Student: The target is a ParB-like nuclease family protein from Pseudomonadota, possibly just one domain of it.

Its sequence is: MNLRPQYHLRPSPQGLLAWDVRKLIALAAQQQVQPRWIALSEIAELDQRYWFSEPGDEPTPRAIAEHLKLVEAADTAYPILLDAEGRLMDGMHRAVKRLAQGHTDIWALQLHSTPAPDFVDADPENLPYDD

The starting binder, a nanobody, is: QWQLVESGGGLVQAGGSLRLSCTASGFNIGNLVLGWYRQTAGNEREWVALISEDGEQFYADSVKGRFTISRDNAKNTVYLQMNSLKPEDTAVYYCTAPRLGPHRKRAKQYWGQGTPVTVSS

The predicted pose of the binder on its target:
């Protein structure tokens, strides 16, 4: 089972925006973005309530263990993905793994320009998924 | 256990106002994106308003300037103040919390049961 979200979601003046993460990765390659080391302190989302911010998602020991599985499975050889403004679009479990290992930096690709979302005004229940 | 419950709908004359409320139970709405969608019979739900974790507000063009979304995290409640109502605003209004879970492939959205609003001309 693929446990990674297929879409990155954001609220906006055009409603809920959705980007297909696979297309974002392909775009970084098309833009010939060079990965670089960035400081983990530059990733603002590490200091936000990124996890456990959803209804019914409480930081119980069982819920934390499920997150730990994802962190342990993460392969930090693959860079995280940042939009043009430095906001995280994919790779939180990799960022957490680096942090937990005592590192201060992480391998990152920052898009030169943030593309138009694949969907605007999204209802997440109606997004097409690859199953 | 956890649910979103909408209230405040009803019958109102064109030009009138209503305030919708959506109260969460069993979880805390702080740091959640929350929103209102509406649906008329035979149509897909349409976006009305969103409010970010930080309180930034977004509106569909059809309601901009007439509707105001707000949140009161202490009461675990999100509101939709609807002013200058038109017959076209007649719909069932749903409160929702789009979910951005990092270990799920599919986004999951929590919905209330809806509160009907009828605007008579």
């Amino acid at each position: 089972m693929n446990l990674r979200p297929q879409y990155h979601l954001r609220p906006s003046p055009q409603g809920l925006l959705a980007w297909d993460v696979r297309k974002l990765i392909a775009l970084a390659a098309q833009q010939q973005v060079q990965p670089r080391w960035i400081a983990l302190s530059e990733i603002a989302e590490l200091d936000q309530r990124y996890w456990f911010s959803e209804p019914g998602d409480e930081p119980t020991p069982r819920a934390i263990a499920e997150h730990l599985k994802l962190v342990e499975a993460a392969d930090t050889a693959y860079p995280i993905l940042l939009d043009a403004e430095g906001r995280l679009m994919d790779g939180m479990h990799r960022a957490v793994k680096r942090l937990a290992q005592g590192h201060t930096d992480i391998w990152a690709l920052q898009l030169h320009s943030t593309p138009a979302p694949d969907f605007v005004d999204a209802d997440p229940e109606n997004l097409p998924y690859d199953d | 256990q956890w649910q979103l419950v909408e209230s405040g709908g009803g019958l109102v004359q064109a030009g009138g106002s209503l305030r919708l409320s959506c109260t969460a139970s069993g979880f805390n709405i702080g740091n959640l994106v929350l929103g209102w969608y509406r649906q008329t019979a035979g149509n897909e739900r349409e976006w009305v308003a969103l409010i970010s974790e930080d309180g930034e507000q977004f509106y569909a063009d059809s309601v901009k300037g007439r509707f105001t979304i707000s949140r009161d995290n202490a009461k675990n409640t999100v509101y939709l103040q609807m002013n200058s109502l038109k017959p076209e605003d007649t719909a069932v209004y749903y409160c929702t919390a789009p979910r951005l879970g990092p270990h799920r492939k599919r986004a999951k959205q929590y919905w209330g049961q809806g509160t009907p609003v009828t605007v008579s001309s």

What is the site like?

Tutor: It includes a strand and loop from target Tyr7 to Leu16, a loop around Glu54, and an acidic tail ending at Asp131. Numbering is sequential along each chain, with no antibody scheme. Every structure and effect on binding here is a computational prediction, not a measurement.

Student: Binder Arg106, in CDR3, rests against target Tyr129. Is Arg106 to Tyr worth synthesizing for tighter binding?

Tutor: No, it is predicted to bind worse. No reliable bound structure emerges, so its contacts are unknown, but losing a positive charge near the acidic tail may hurt.

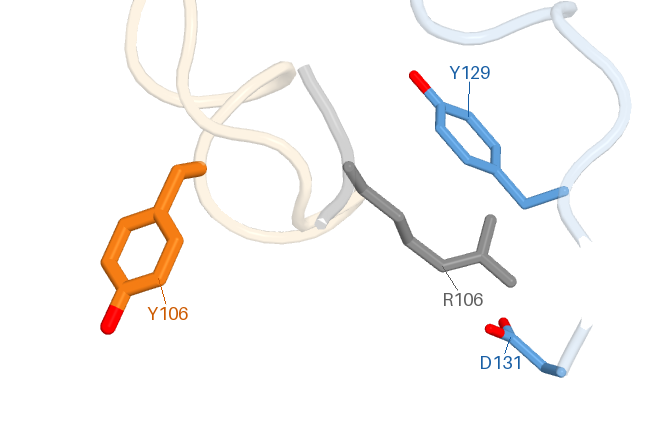
Arg106 to Tyr laid onto the earlier pose near target Tyr129 and Asp131, with the old side chain gray, the new one orange and target residues blue. These views use one predicted model apiece and draw its polar contacts as dashes; the text follows the consensus of the predictions, so the two can differ.

Student: Binder Pro102 touches target Tyr50. After Pro102 to Phe, does binding go down?

Tutor: Yes, predicted binding drops, and the mutant's placement is uncertain. A bulky aromatic ring may not fit this part of CDR3.

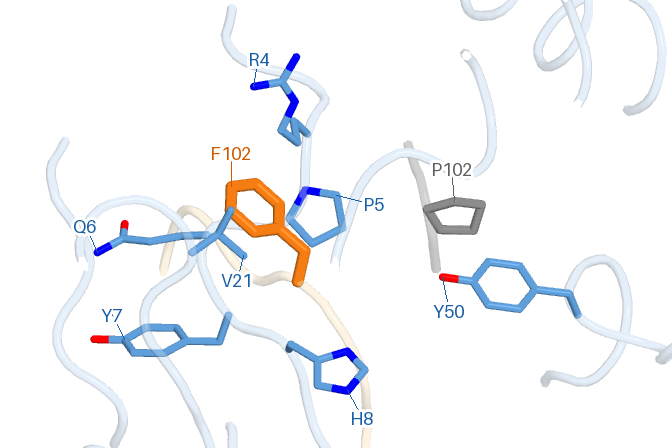
Pro102 to Phe laid onto the earlier pose, near target Gln6, Val21 and Tyr50.

Student: Binder Lys105 forms a salt bridge with target Asp131. Could Lys105 to Tyr give a tighter hold?

Tutor: No, a looser hold is expected, with no dependable pose to inspect. Tyrosine cannot supply the positive charge, which may be why. The starting design remains the current lead.

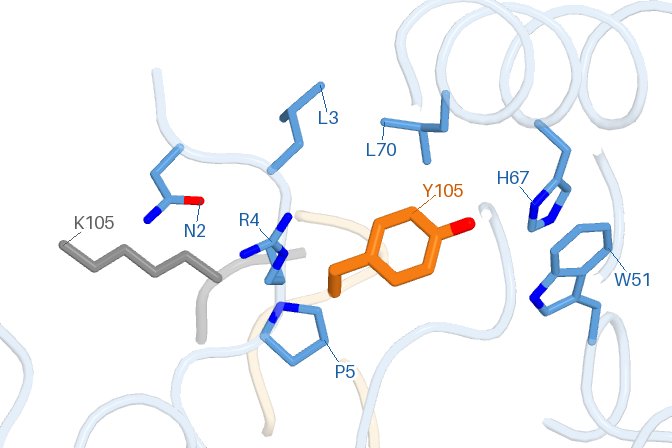
Lys105 to Tyr laid onto the earlier pose, near target Arg4, Trp51 and His67.

Student: Binder Leu100 hydrogen-bonds through its backbone to target Glu54. Does Leu100 to Val undermine the current lead?

Tutor: No, it improves predicted binding and is carried forward. Valine only grazes target Leu9, Pro11, Leu16 and Ser53. Elsewhere, binder Asn31 bonds to the backbone of target Phe52, binder Trp47 meets target Pro13, and the backbone of binder His103 bonds to target Tyr129. The shorter side chain may let the nanobody seat better.

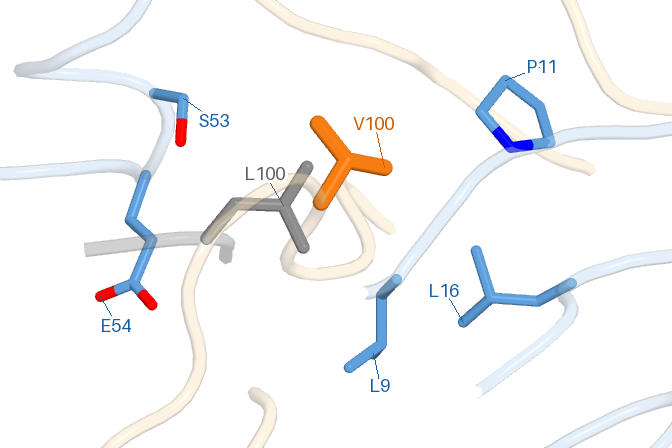
Leu100 to Val, with target Leu9, Pro11, Leu16, Ser53 and Glu54.

Student: Binder Tyr59 brushes target Pro13, while binder Arg104 contacts and hydrogen-bonds to target Gln6. Is Tyr59 to Phe plus Arg104 to Ser worth making?

Tutor: No, it is expected to bind worse. Phe59 still brushes Pro13, and Ser104 hydrogen-bonds with target Asn2 and Tyr129. Despite other gains, binder Asn31 loses its bond, and binder Arg106 loses a salt bridge to target Asp131. Those losses may matter, but neither change can be blamed alone.

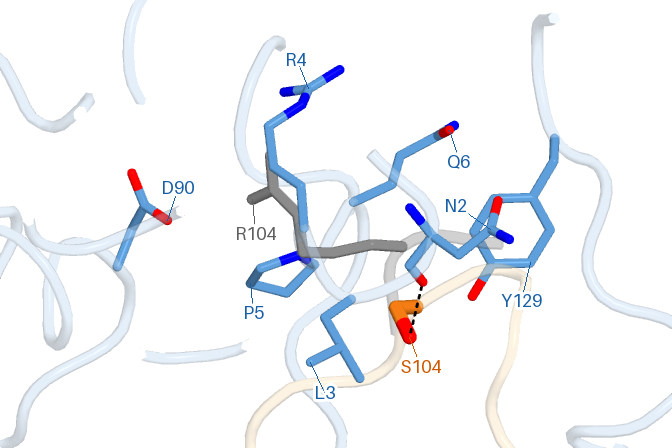
Arg104 to Ser, with target Asn2, Gln6 and Tyr129.

Student: Binder Arg99 lies against target Glu54 in a salt bridge. After Arg99 to Asn, does binding fall?

Tutor: No, predicted binding rises, and this becomes the current lead. Asn99 stays against Glu54 with a hydrogen bond. Binder Val100 now packs against target Leu9, and binder Ala107 engages target Pro124 and Tyr129, though CDR1 loses some contacts. Perhaps a compact, neutral amide satisfies Glu54 while letting CDR3 settle.

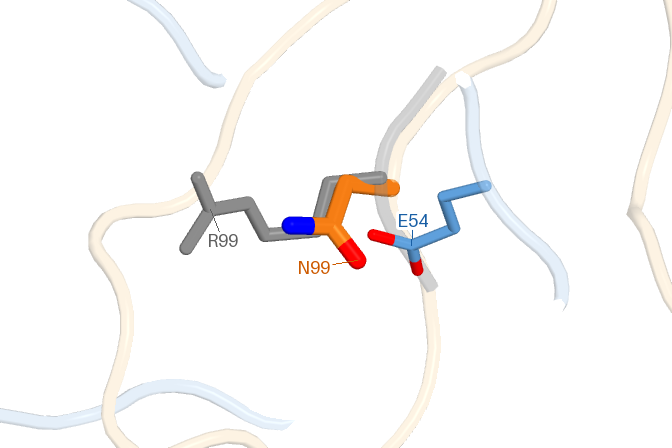
Arg99 to Asn, with target Glu54.

Student: Given that hydrogen bond to target Glu54, could binder Asn99 to Asp tighten the hold?

Tutor: No, the modelled hold is far looser. Aspartate is similar in size but puts a negative charge beside Glu54, so repulsion is the likely cause. Binder Val100 also loses its packing against target Leu9.

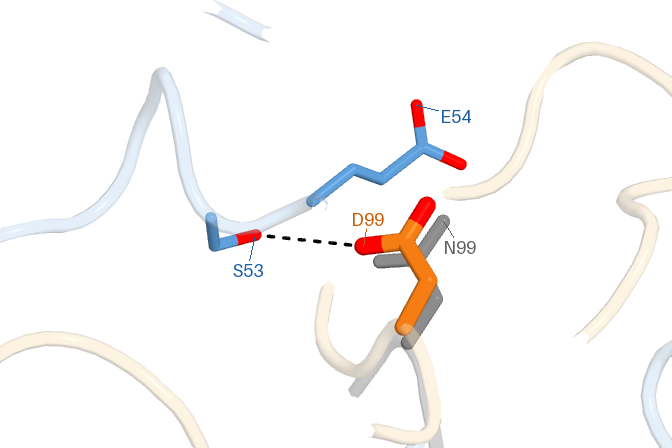
Asn99 to Asp, with target Ser53 and Glu54.

Student: Binder Gln109 touches target Pro124 and bonds through its backbone to Glu125, while binder Tyr110 rests on target Pro55. Does Gln109 to Phe with Tyr110 to Phe undermine the current lead?

Tutor: Yes, predicted binding weakens. Phe109 contacts target Leu16, Asp123 and Pro124 but lacks the Glu125 bond, and Phe110 keeps Pro55. Removing polar groups near acidic residues may be costly, though the two changes cannot be separated.

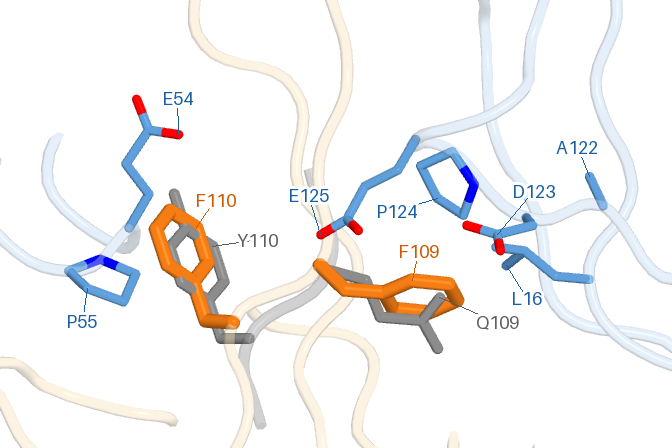
Gln109 to Phe and Tyr110 to Phe, with target Leu16, Pro55, Asp123 and Pro124.

Student: With binder Gln109 still on target Pro124 and Glu125, is Gln109 to Lys worth synthesizing?

Tutor: No, it is predicted to bind far worse. Lysine touches Glu125 without a salt bridge, and the backbone bond goes. The nanobody shifts, and its Val33 and Val100 lose their packing against target Pro11 and Leu9, respectively. Glutamine may help set the binding orientation.

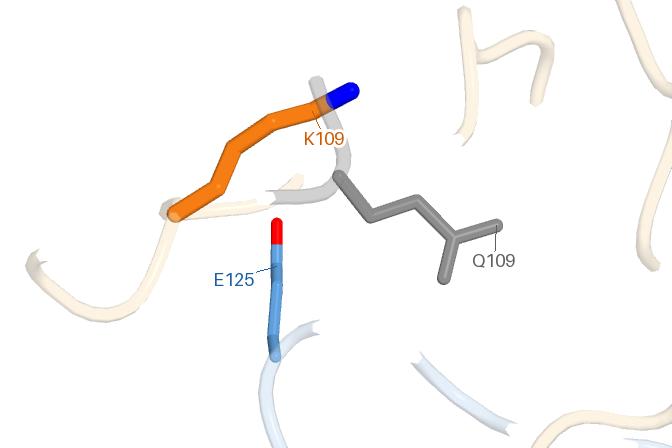
Gln109 to Lys near target Glu125, with the old binder laid onto the new pose.

Student: Binder Val100 sits against target Leu9. After Val100 to Glu, does binding go down?

Tutor: Yes, predicted binding falls sharply, and no trustworthy complex emerges. Placing a charge against a hydrophobic leucine is probably unfavorable.

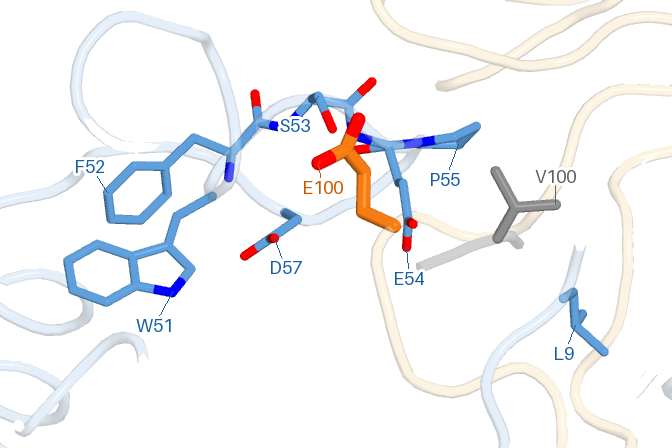
Val100 to Glu laid onto the earlier pose, near target Leu9, Glu54 and Asp57.

Student: Binder Asn28, in CDR1, skims target Arg49 and Ser53, and binder Pro98 contacts target Leu16. Could Asn28 to Asp with Pro98 to Val give a tighter hold?

Tutor: Yes, the computed hold is tighter, and both join the current lead. Asp28 forms a salt bridge with Arg49, while Val98 keeps Leu16. Binder Asn99 adds a hydrogen bond to target Ser53, and binder Val100 pairs backbones with target Leu9. The charge pair, a backbone freed from proline, or both could be responsible.

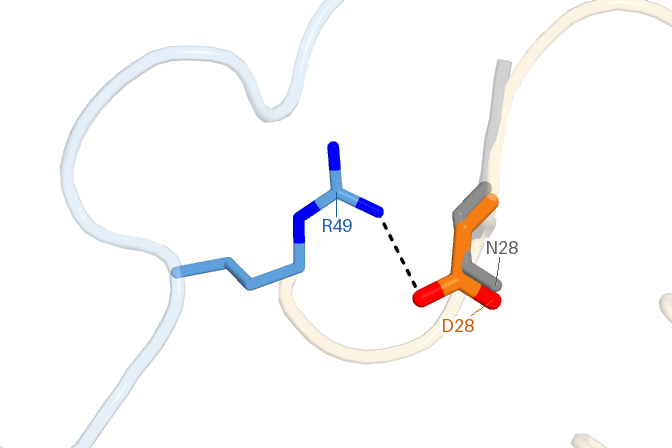
Asn28 to Asp, with target Arg49.

Student: Binder Lys105 now only grazes target Tyr129. Does Lys105 to Arg undermine the current lead?

Tutor: No, it keeps pace in the predictions, so lysine stays. Arginine forms a salt bridge with target Asp57 without clear benefit. Either positive side chain seems acceptable.

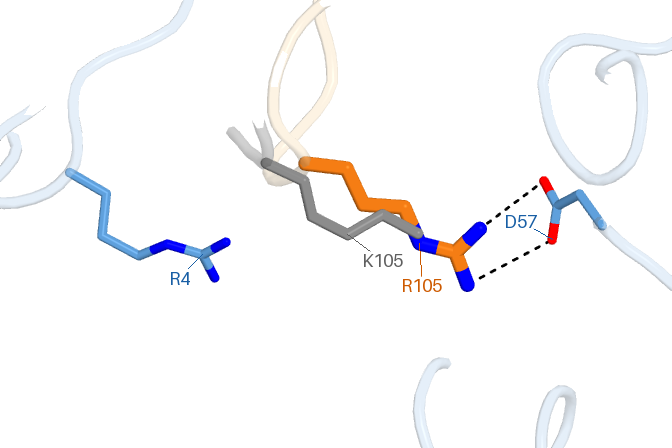
Lys105 to Arg, with target Arg4 and Asp57.

Student: Binder Val33, in CDR1, rests on target Pro11. Is Val33 to Trp worth making?

Tutor: No, much weaker binding is expected. Tryptophan reaches target Leu9, Arg10, Pro11 and Leu16, but binder Val100 loses its backbone pairing with Leu9. The large ring may wedge CDR3 away from that strand.

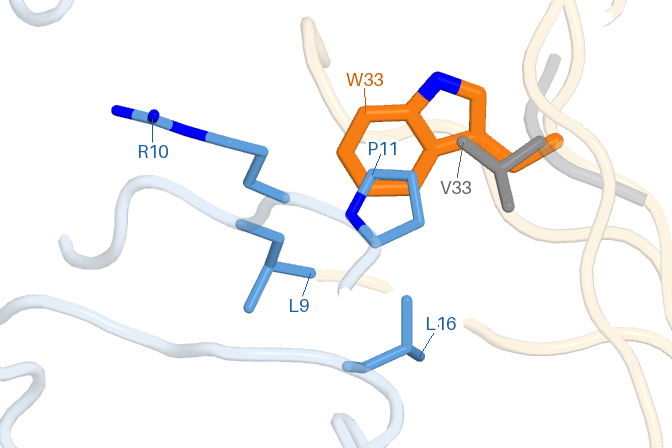
Val33 to Trp, with target Leu9, Arg10, Pro11 and Leu16.

Student: Binder Leu50, in CDR2, covers target Pro11, Gly15 and Leu16. After Leu50 to Ile, does binding drop?

Tutor: No, predicted binding stays about level, and leucine is retained. Isoleucine loses Leu16 but keeps Pro11 and Gly15, so similar hydrophobic bulk appears sufficient.

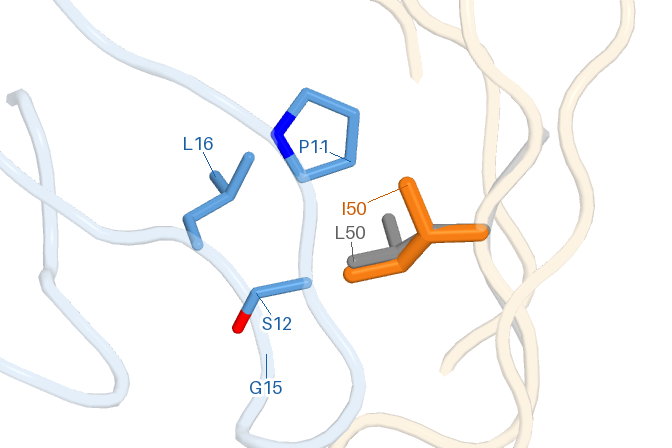
Leu50 to Ile, with target Pro11, Gly15 and Leu16.

Student: Binder Phe58, also in CDR2, lies along target Pro11, Ser12 and Pro13. Could Phe58 to Leu tighten the hold?

Tutor: No, the predicted hold is much looser. Leucine touches the same residues, so local contacts do not explain it. Binder Asp28 loses its bridge to target Arg49, and binder Asn99 its bond to target Glu54. Perhaps the flat ring steadies the wider interface.

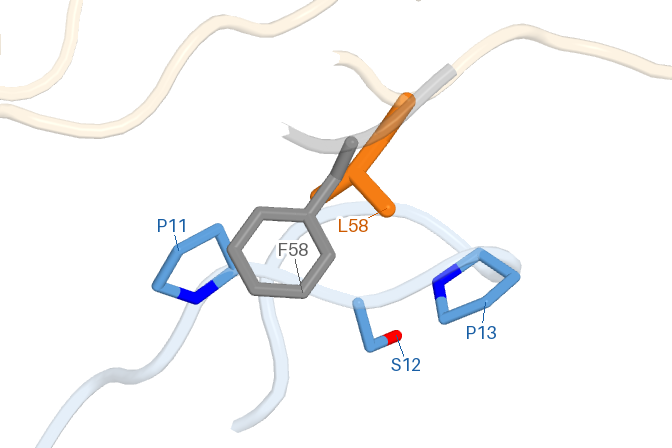
Phe58 to Leu, with target Pro11, Ser12 and Pro13.

Student: Binder Pro102 now contacts target Tyr50 and Met89. Does Pro102 to Thr undermine the current lead?

Tutor: No, computed binding is similar, and proline stays. Threonine touches target Gln6 and hydrogen-bonds to the backbone of Met89, suggesting that small residues can fit here in different ways.

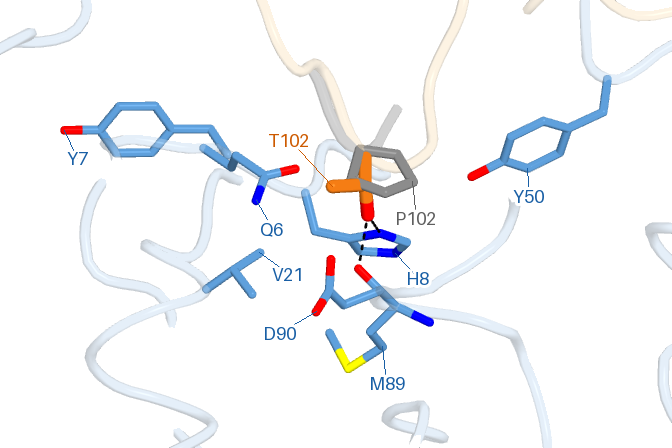
Pro102 to Thr, with target Gln6, Tyr50 and Met89.

Student: Returning to binder Leu50, over target Pro11, Gly15 and Leu16, is Leu50 to Thr worth synthesizing?

Tutor: No, it is predicted to bind far worse, with no convincing placement on the target. Threonine is probably too small and polar for a patch that accepts leucine or isoleucine.

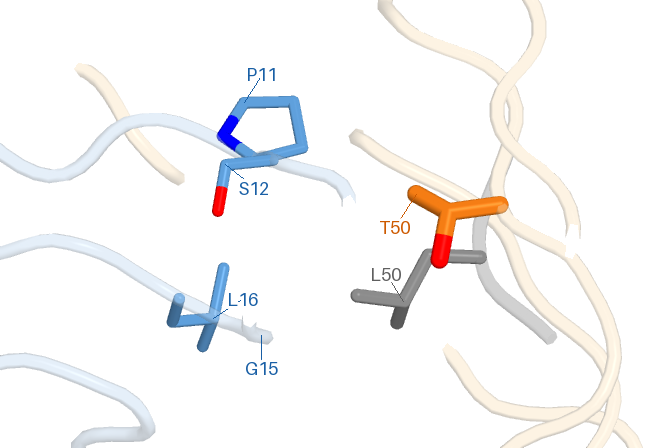
Leu50 to Thr laid onto the earlier pose, near target Pro11, Gly15 and Leu16.

Student: Which design is best overall?

Tutor: The one combining Asn28 to Asp, Pro98 to Val, Arg99 to Asn and Leu100 to Val. It is predicted to bind far better than the start, with a confidently modelled interface.

Its sequence is: QWQLVESGGGLVQAGGSLRLSCTASGFDIGNLVLGWYRQTAGNEREWVALISEDGEQFYADSVKGRFTISRDNAKNTVYLQMNSLKPEDTAVYYCTAVNVGPHRKRAKQYWGQGTPVTVSS

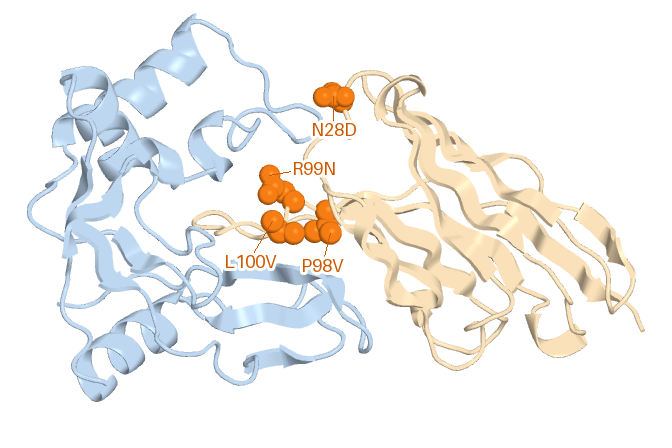
The whole final complex, with the target pale blue, the binder pale orange and side chains that differ from the start as orange spheres.

Student: So what does this target want from a binder?

Tutor: The predictions favor well-fitted hydrophobic side chains against target Leu9 to Leu16: valine at binder positions 33 and 100, leucine or isoleucine at 50, and phenylalanine at 58. The backbones of binder Val100 and His103 pair with target Leu9 and Tyr7.

Around that core, they favor neutral amides, with binder Asn99 at target Ser53 and Glu54, and binder Gln109 at target Pro124 and Glu125. They also favor a small residue at binder 102, a positive one at 105, and Arg106 facing target Tyr129 and Asp131. Binder Asp28, opposite target Arg49, and binder Val98 are supported only as a pair.

On the binder, they argue against negative charge at 99 or 100, large rings at 33 or 102, tyrosine at 105 or 106, lysine at 109, leucine at 58, and a small polar residue at 50.